Nanobody design against a bacterial terminase

The target is a bacterial terminase, with this sequence: MSLADEVKELTGGRSVSAFDRVAVETVAALSYRLKEARLVLEEEGCVVDGRPHPATEVEARCSAELRGWVRSRPDLFGEQKSSGPSGLRKFEPKIV

The starting nanobody, numbered sequentially like the target, is: EVQLVESGGGLVQAGGSLRLSCVASGITVSTSFLAWYRQPPGNERDWVATIDGSSIDYADSVKGRFTVSRDNAKNTLYLQMNSLEPEDTATYYCWDALNLIWGQGTLVTVSS

Predicted complex (target, then binder):
Amino acid sequence: MSLADEVKELTGGRSVSAFDRVAVETVAALSYRLKEARLVLEEEGCVVDGRPHPATEVEARCSAELRGWVRSRPDLFGEQKSSGPSGLRKFEPKIV
Amino acid sequence: EVQLVESGGGLVQAGGSLRLSCVASGITVSTSFLAWYRQPPGNERDWVATIDGSSIDYADSVKGRFTVSRDNAKNTLYLQMNSLEPEDTATYYCWDALNLIWGQGTLVTVSS
């Protein structure tokens, strides 16, 4: 599934401004990276050789940025009034 | 499969309290990025609160009245709503930001 297809799924196929399209793509990327960082930390631990695992910084940054987007742009998340959100999104592995 | 199921909605008088539940399966609420949203009748969806790890944020309109919490043993996210106002009338949804999955929603009606 292409990035364009993932954006279409997130927006429900609605036409969006160029800025809103970039915002949706940014949110999807942050969500993906946060999940990936958490899986790595679960498997490898947050401390390696007495130092923070590099994924801890990815996790912290992505969490903070995503929280900012959620707070400032709630309209970007399943905005369709009557859509059934449970079938709207499953974040799928990137196909690039 | 990831699922989120909300419950606890209903009719309540202004000034009253209600606790919503969001039971999760396929994820662990303690390590998930979760949020509450609400959609008033005929209006756009509004953000209510976010919880990720120890970070909890609230919309200004609910701060001091609503509280988010988790019960890890029951894998459940809660929204305690106090001092309810008619403007809080909405369908409330829980949302998992990591899987981009919504619950089905639970209706809260606050009568004046």

All the structures and binding outcomes here come from computation, not from measurement.

Our first candidate is F33L/L98D, and computed binding goes down sharply. In the starting design, our baseline, F33 in CDR1 rests against the target's L66, R67 and V70, while L98 in CDR3 lies on its L34 and K35. The variant cannot be placed reliably. Shrinking one hydrophobic side chain and charging the other could each be costly.

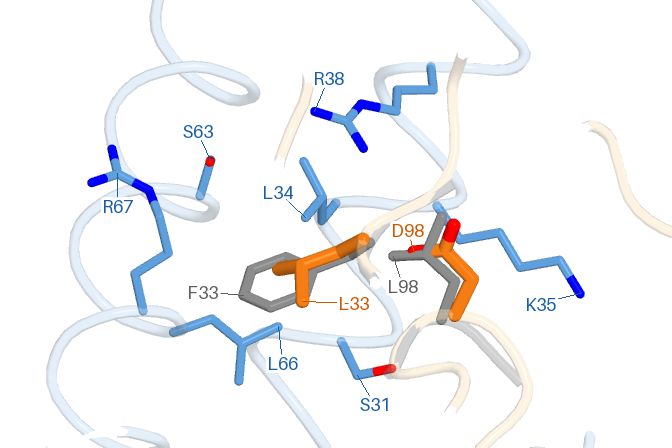
F33L/L98D overlaid on the baseline near target L34, K35, L66 and R67, with old side chains gray, new ones orange and target residues blue. These views use one predicted model apiece and draw its polar contacts as dashes; the discussion ignores those that don't recur across predictions.

Next comes T31Y/W95Y/I101V, which is predicted to impair binding. The backbone of the binder's T31 hydrogen-bonds to target R38, whereas Y31 only grazes it. Y95 keeps tryptophan's contact with target F77, and position 101 stays unengaged. The nanobody shifts, gaining some contacts but losing those from its W47 to target P74 and its N99 to target K35. We cannot single out one cause.

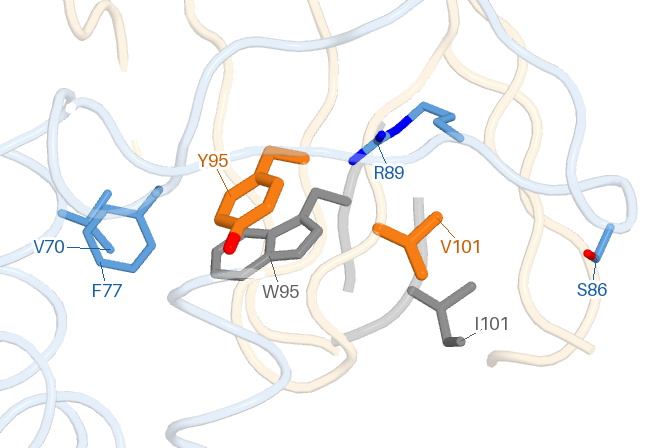
W95Y and I101V, with target V70, F77, S86 and R89.

With S55R/D57S/L100I, computed binding falls steeply. In CDR2, S55 sits against target R67 and D57 forms a salt bridge with target R71; L100 in CDR3 just brushes target S31. The new arrangement is uncertain, but removing an acid and adding a base beside two arginines is a plausible problem.

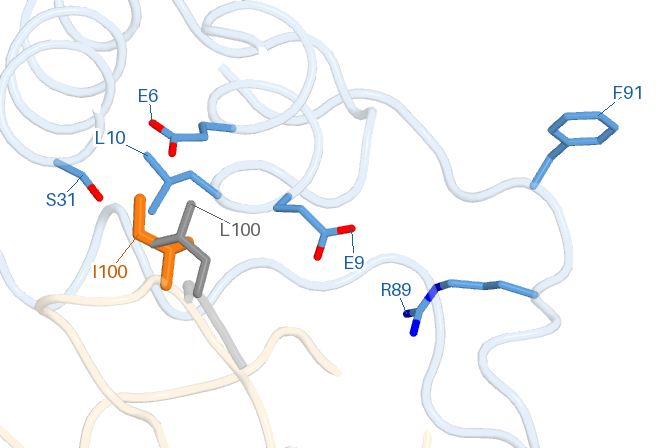
L100I, with target E6, E9, L10 and S31.

A97Q/L98V is predicted to impair binding severely. In the baseline, the backbone of A97 hydrogen-bonds to target S31, and L98 covers target L34 and K35. No dependable complex emerges, so we can only suspect that polar glutamine fits poorly or that valine is too short.

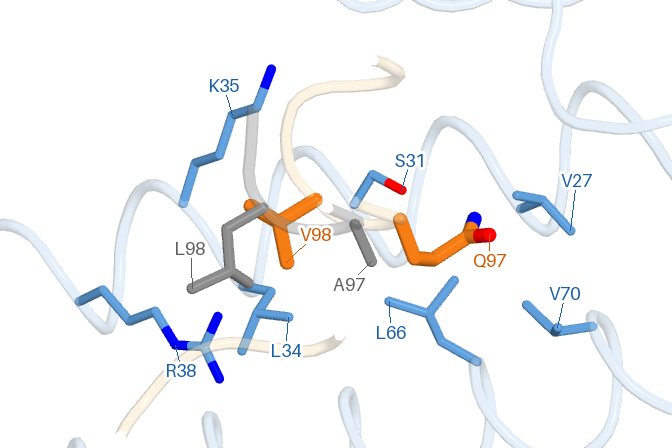
A97Q/L98V, with target V27, S31, L34 and K35.

Now take S32D/N99D/L100E: computed binding goes down by a wide margin. The binder's N99 hydrogen-bonds to target K35, while S32 and L100 make glancing contact with target R38 and S31, respectively. Acids might seem suited to the basic residues here, yet the model finds no convincing placement. Charged groups are expensive to strip of water, and E100 might also be repelled by target E9.

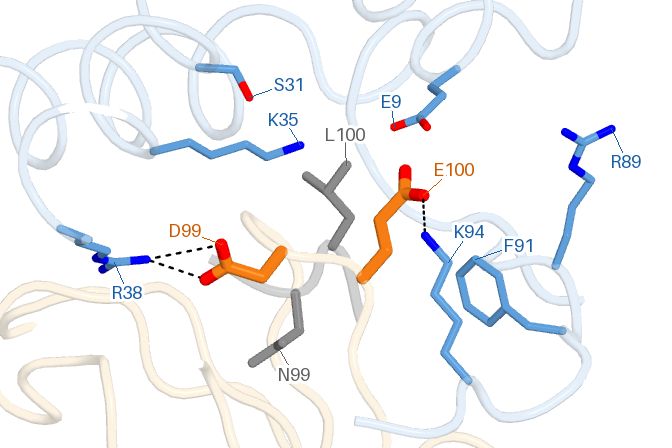
N99D and L100E, with target E9, S31, K35 and R38.

The replacement S30R leaves computed binding essentially unchanged. Although the nanobody moves, neither serine nor arginine at this CDR1 position holds a lasting contact with the target. The baseline stays as it is.

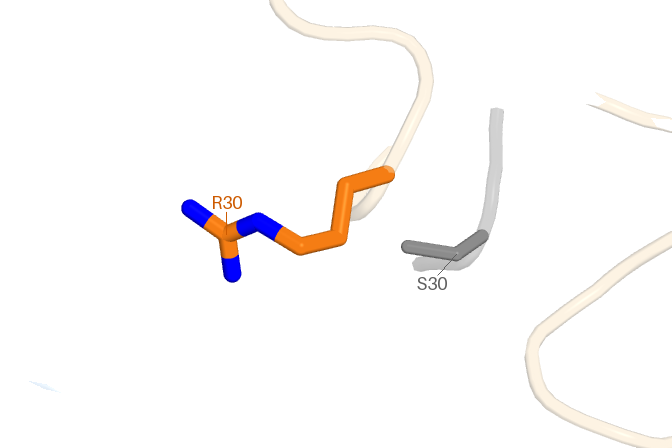
S30R, with no target residue near enough to draw.

For D52E/L100K/I101L, the prediction is a large drop in binding. D52 in CDR2 makes a salt bridge with target R38 and a hydrogen bond to target S63, whereas L100 and I101 have little or no contact. Glutamate keeps the charge, but its extra length could upset that geometry. With no trustworthy structure and two accompanying replacements, this remains a guess.

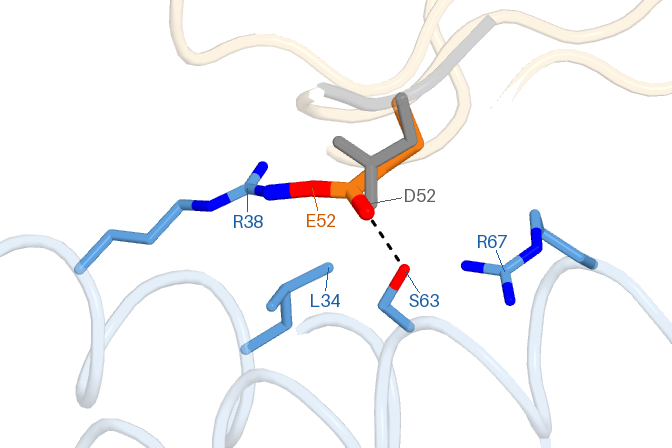
D52E, with target L34, R38, S63 and R67.

Computed binding goes down with L98I/I101N. Isoleucine still lies on target L34 and K35, the previously unengaged position 101 now skims target R89, and the binder's F33 gains contact with target S63. These contacts do not explain the decline, though isoleucine's different branching might fit less snugly.

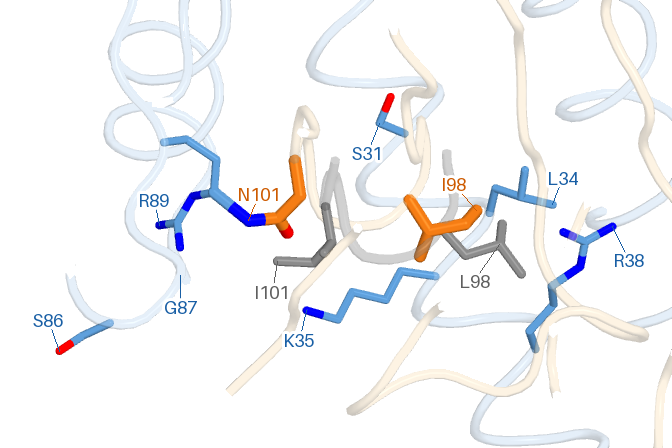
L98I/I101N, with target L34, K35 and R89.

I56L/L100N is predicted to improve binding. Position 56 in CDR2 has no persistent target contact before or after. But where L100 only brushed target S31, N100 hydrogen-bonds to the backbone of target E9, and the nanobody resettles so that its L98 also meets target S31. Better anchoring of CDR3 is a reasonable reading, though the replacements are not tested separately. Both enter the baseline.

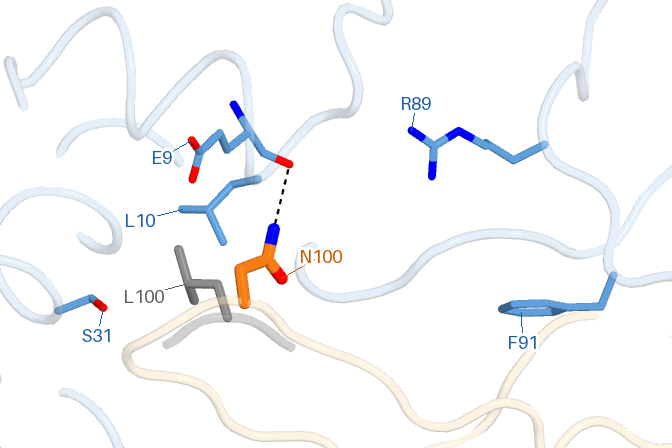
L100N, with target E9, L10 and S31.

On that baseline, S55K sends computed binding sharply down. Serine lay against target R67; lysine instead lies against target R71, bringing two positive charges together. The nanobody shifts, and its L98 loses contact with target K35. Since this replacement comes alone, the loss belongs to it, probably through repulsion in these particular surroundings.

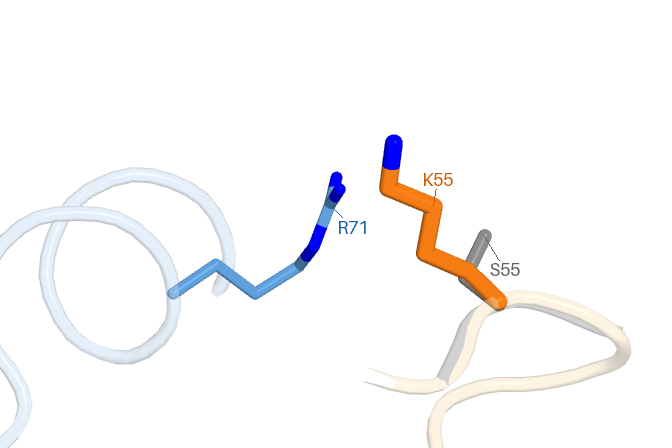
S55K beside target R71, with the old binder overlaid on the new placement.

The candidate D57L/L98I is predicted to impair binding greatly. Leucine cannot make D57's salt bridge to target R71, and isoleucine reshapes a side chain that now spans target S31, L34 and K35. The resulting complex is too uncertain to read, but leaving R71 without its acidic partner is a likely contributor.

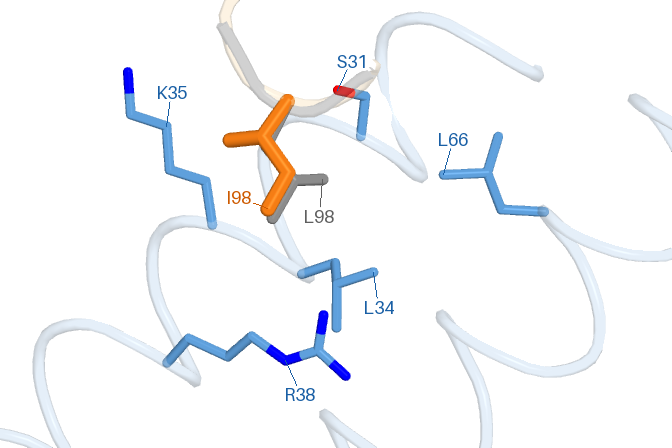
L98I overlaid on the baseline, near target S31, L34 and K35.

With S55K/D57E/A97L, computed binding goes up. This time K55 lies against target R67, as serine did. Where D57 paired only with target R71, the longer E57 forms salt bridges to both arginines, which may make the lysine tolerable. Position 97 trades a backbone hydrogen bond to target S31 for hydrophobic contact with target L66.

The nanobody also shifts. Its T31 regains the backbone bond to target R38, its Y58 loses one to target R71, and its K63 moves away from that arginine's like charge. The credit belongs to the combination, which becomes the baseline.

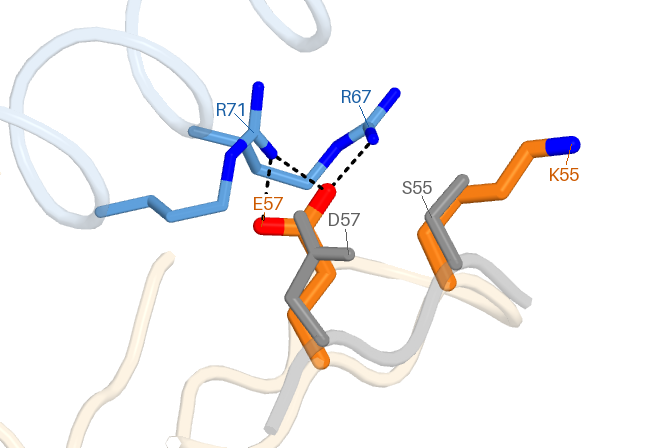
S55K and D57E, with target R67 and R71.

T28N, in CDR1, is predicted to improve binding. Neither threonine nor asparagine engages the target steadily, but the nanobody repositions and its framework R45 gains a backbone hydrogen bond with target Q80. The effect appears indirect, and the contacts do not show how it arises. We carry N28 forward.

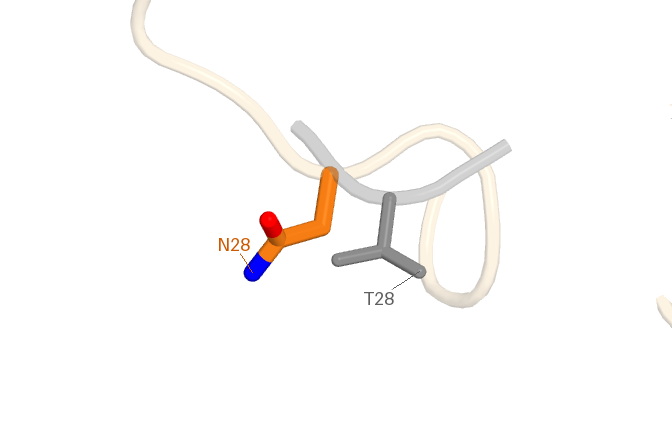
T28N, with no target residue within drawing range.

Computed binding drops heavily for T50Q/W95Y. In the baseline, T50 in CDR2 rests on target R67, and W95 in CDR3 on target F77. The variant has no well-defined position on the target. Glutamine may crowd the arginine, or tyrosine may offer too little hydrophobic surface.

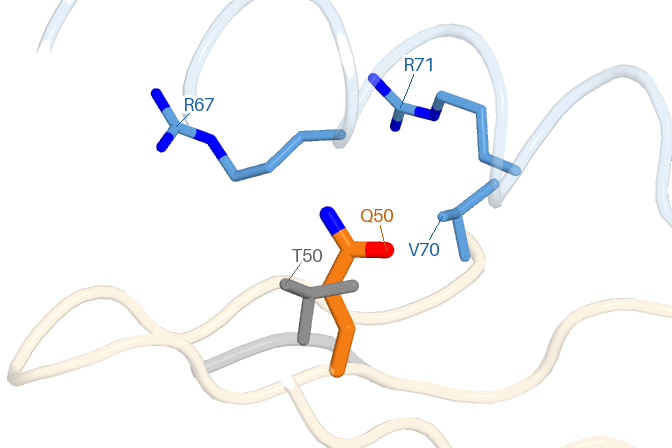
T50Q, with target R67, V70 and R71.

F33G/W95E is predicted to impair binding drastically. Glycine removes the ring that covers target L66, R67 and V70, and glutamate puts a charge where tryptophan meets target F77. No credible complex is found, which is consistent with removing much of the interface's hydrophobic core.

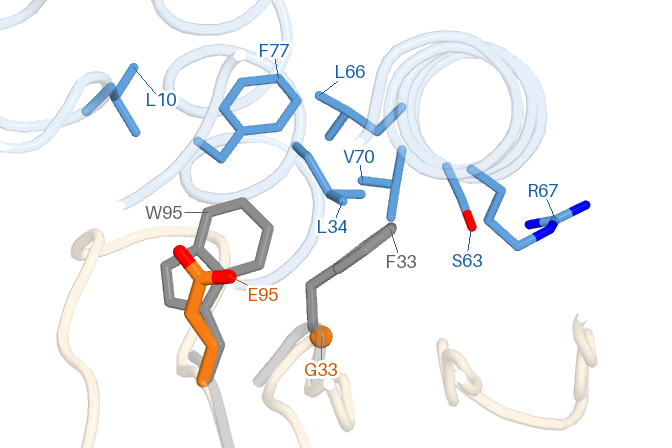
F33G/W95E overlaid on the baseline, near target L66, R67, V70 and F77.

For K55S/E57D/N100I, computed binding goes up. The first two replacements restore the original residues: S55 keeps the contact with target R67, and D57 gives up glutamate's bridge to R67 while keeping the one to R71. N100 touched target L10 and hydrogen-bonded to the backbone of target E9; I100 loses that bond but nestles against both residues.

Elsewhere in the binder, D60 gains a salt bridge to target R71, Y58 recovers its backbone bond to it, and E44 hydrogen-bonds to the backbone of target K81. Any of these changes may contribute, and all three replacements are kept. Notice that I100 also appeared in the unsuccessful S55R/D57S/L100I, so a failed combination need not condemn each member.

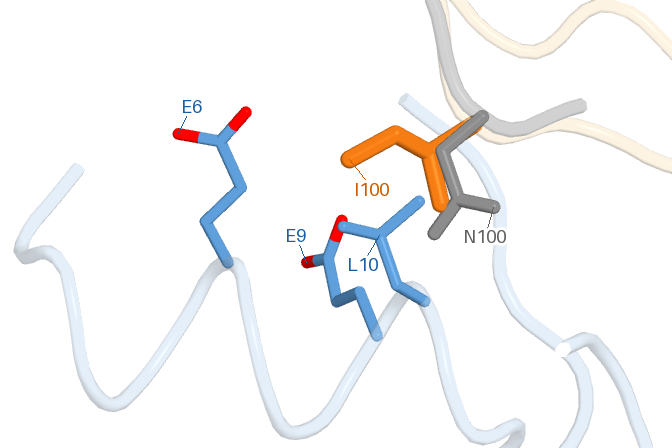
N100I, with target E6, E9 and L10.

That gives us the best design overall, T28N/I56L/A97L/L100I relative to the start, with a confidently modelled interface and far better predicted binding. Its sequence is: EVQLVESGGGLVQAGGSLRLSCVASGINVSTSFLAWYRQPPGNERDWVATIDGSSLDYADSVKGRFTVSRDNAKNTLYLQMNSLEPEDTATYYCWDLLNIIWGQGTLVTVSS

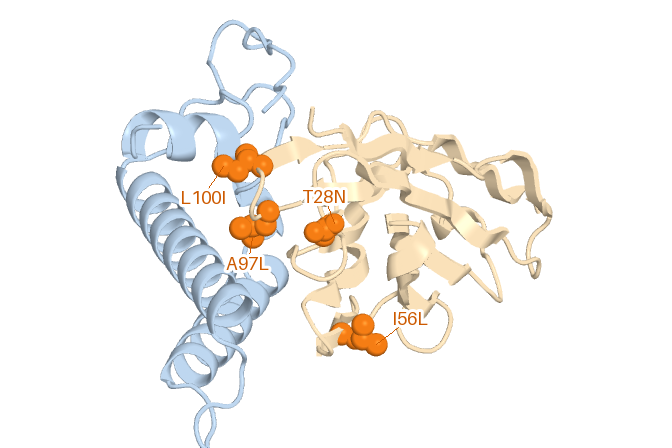
The final complex, with the target pale blue, the binder pale orange and side chains that differ from the start as orange spheres.

So what does this target want? The predictions favor aromatic and aliphatic side chains against its helices and the adjoining loop. The binder's F33 covers target L66, R67 and V70, its W47 covers V70, R71 and P74, and its W95 covers V70 and F77. In CDR3, L97 meets target V27 and L66, L98 meets S31, L34 and K35, and I100 meets E9 and L10, where asparagine also serves.

The predictions also favor acids facing the target's arginines: the binder's D52 at R38, and its D60 and an aspartate or glutamate at 57 around R71. Small polar residues at binder positions 50 and 55 sit comfortably beside target R67. N28 helps for reasons that remain unclear.

They argue against a positive charge at binder position 55 without compensation, removing the acid at 57, shrinking the aromatics at 33 and 95, replacing L98, or adding charges at 98 through 100. Apart from lysine at 55, those warnings come from combined replacements, so they are less certain for any single position.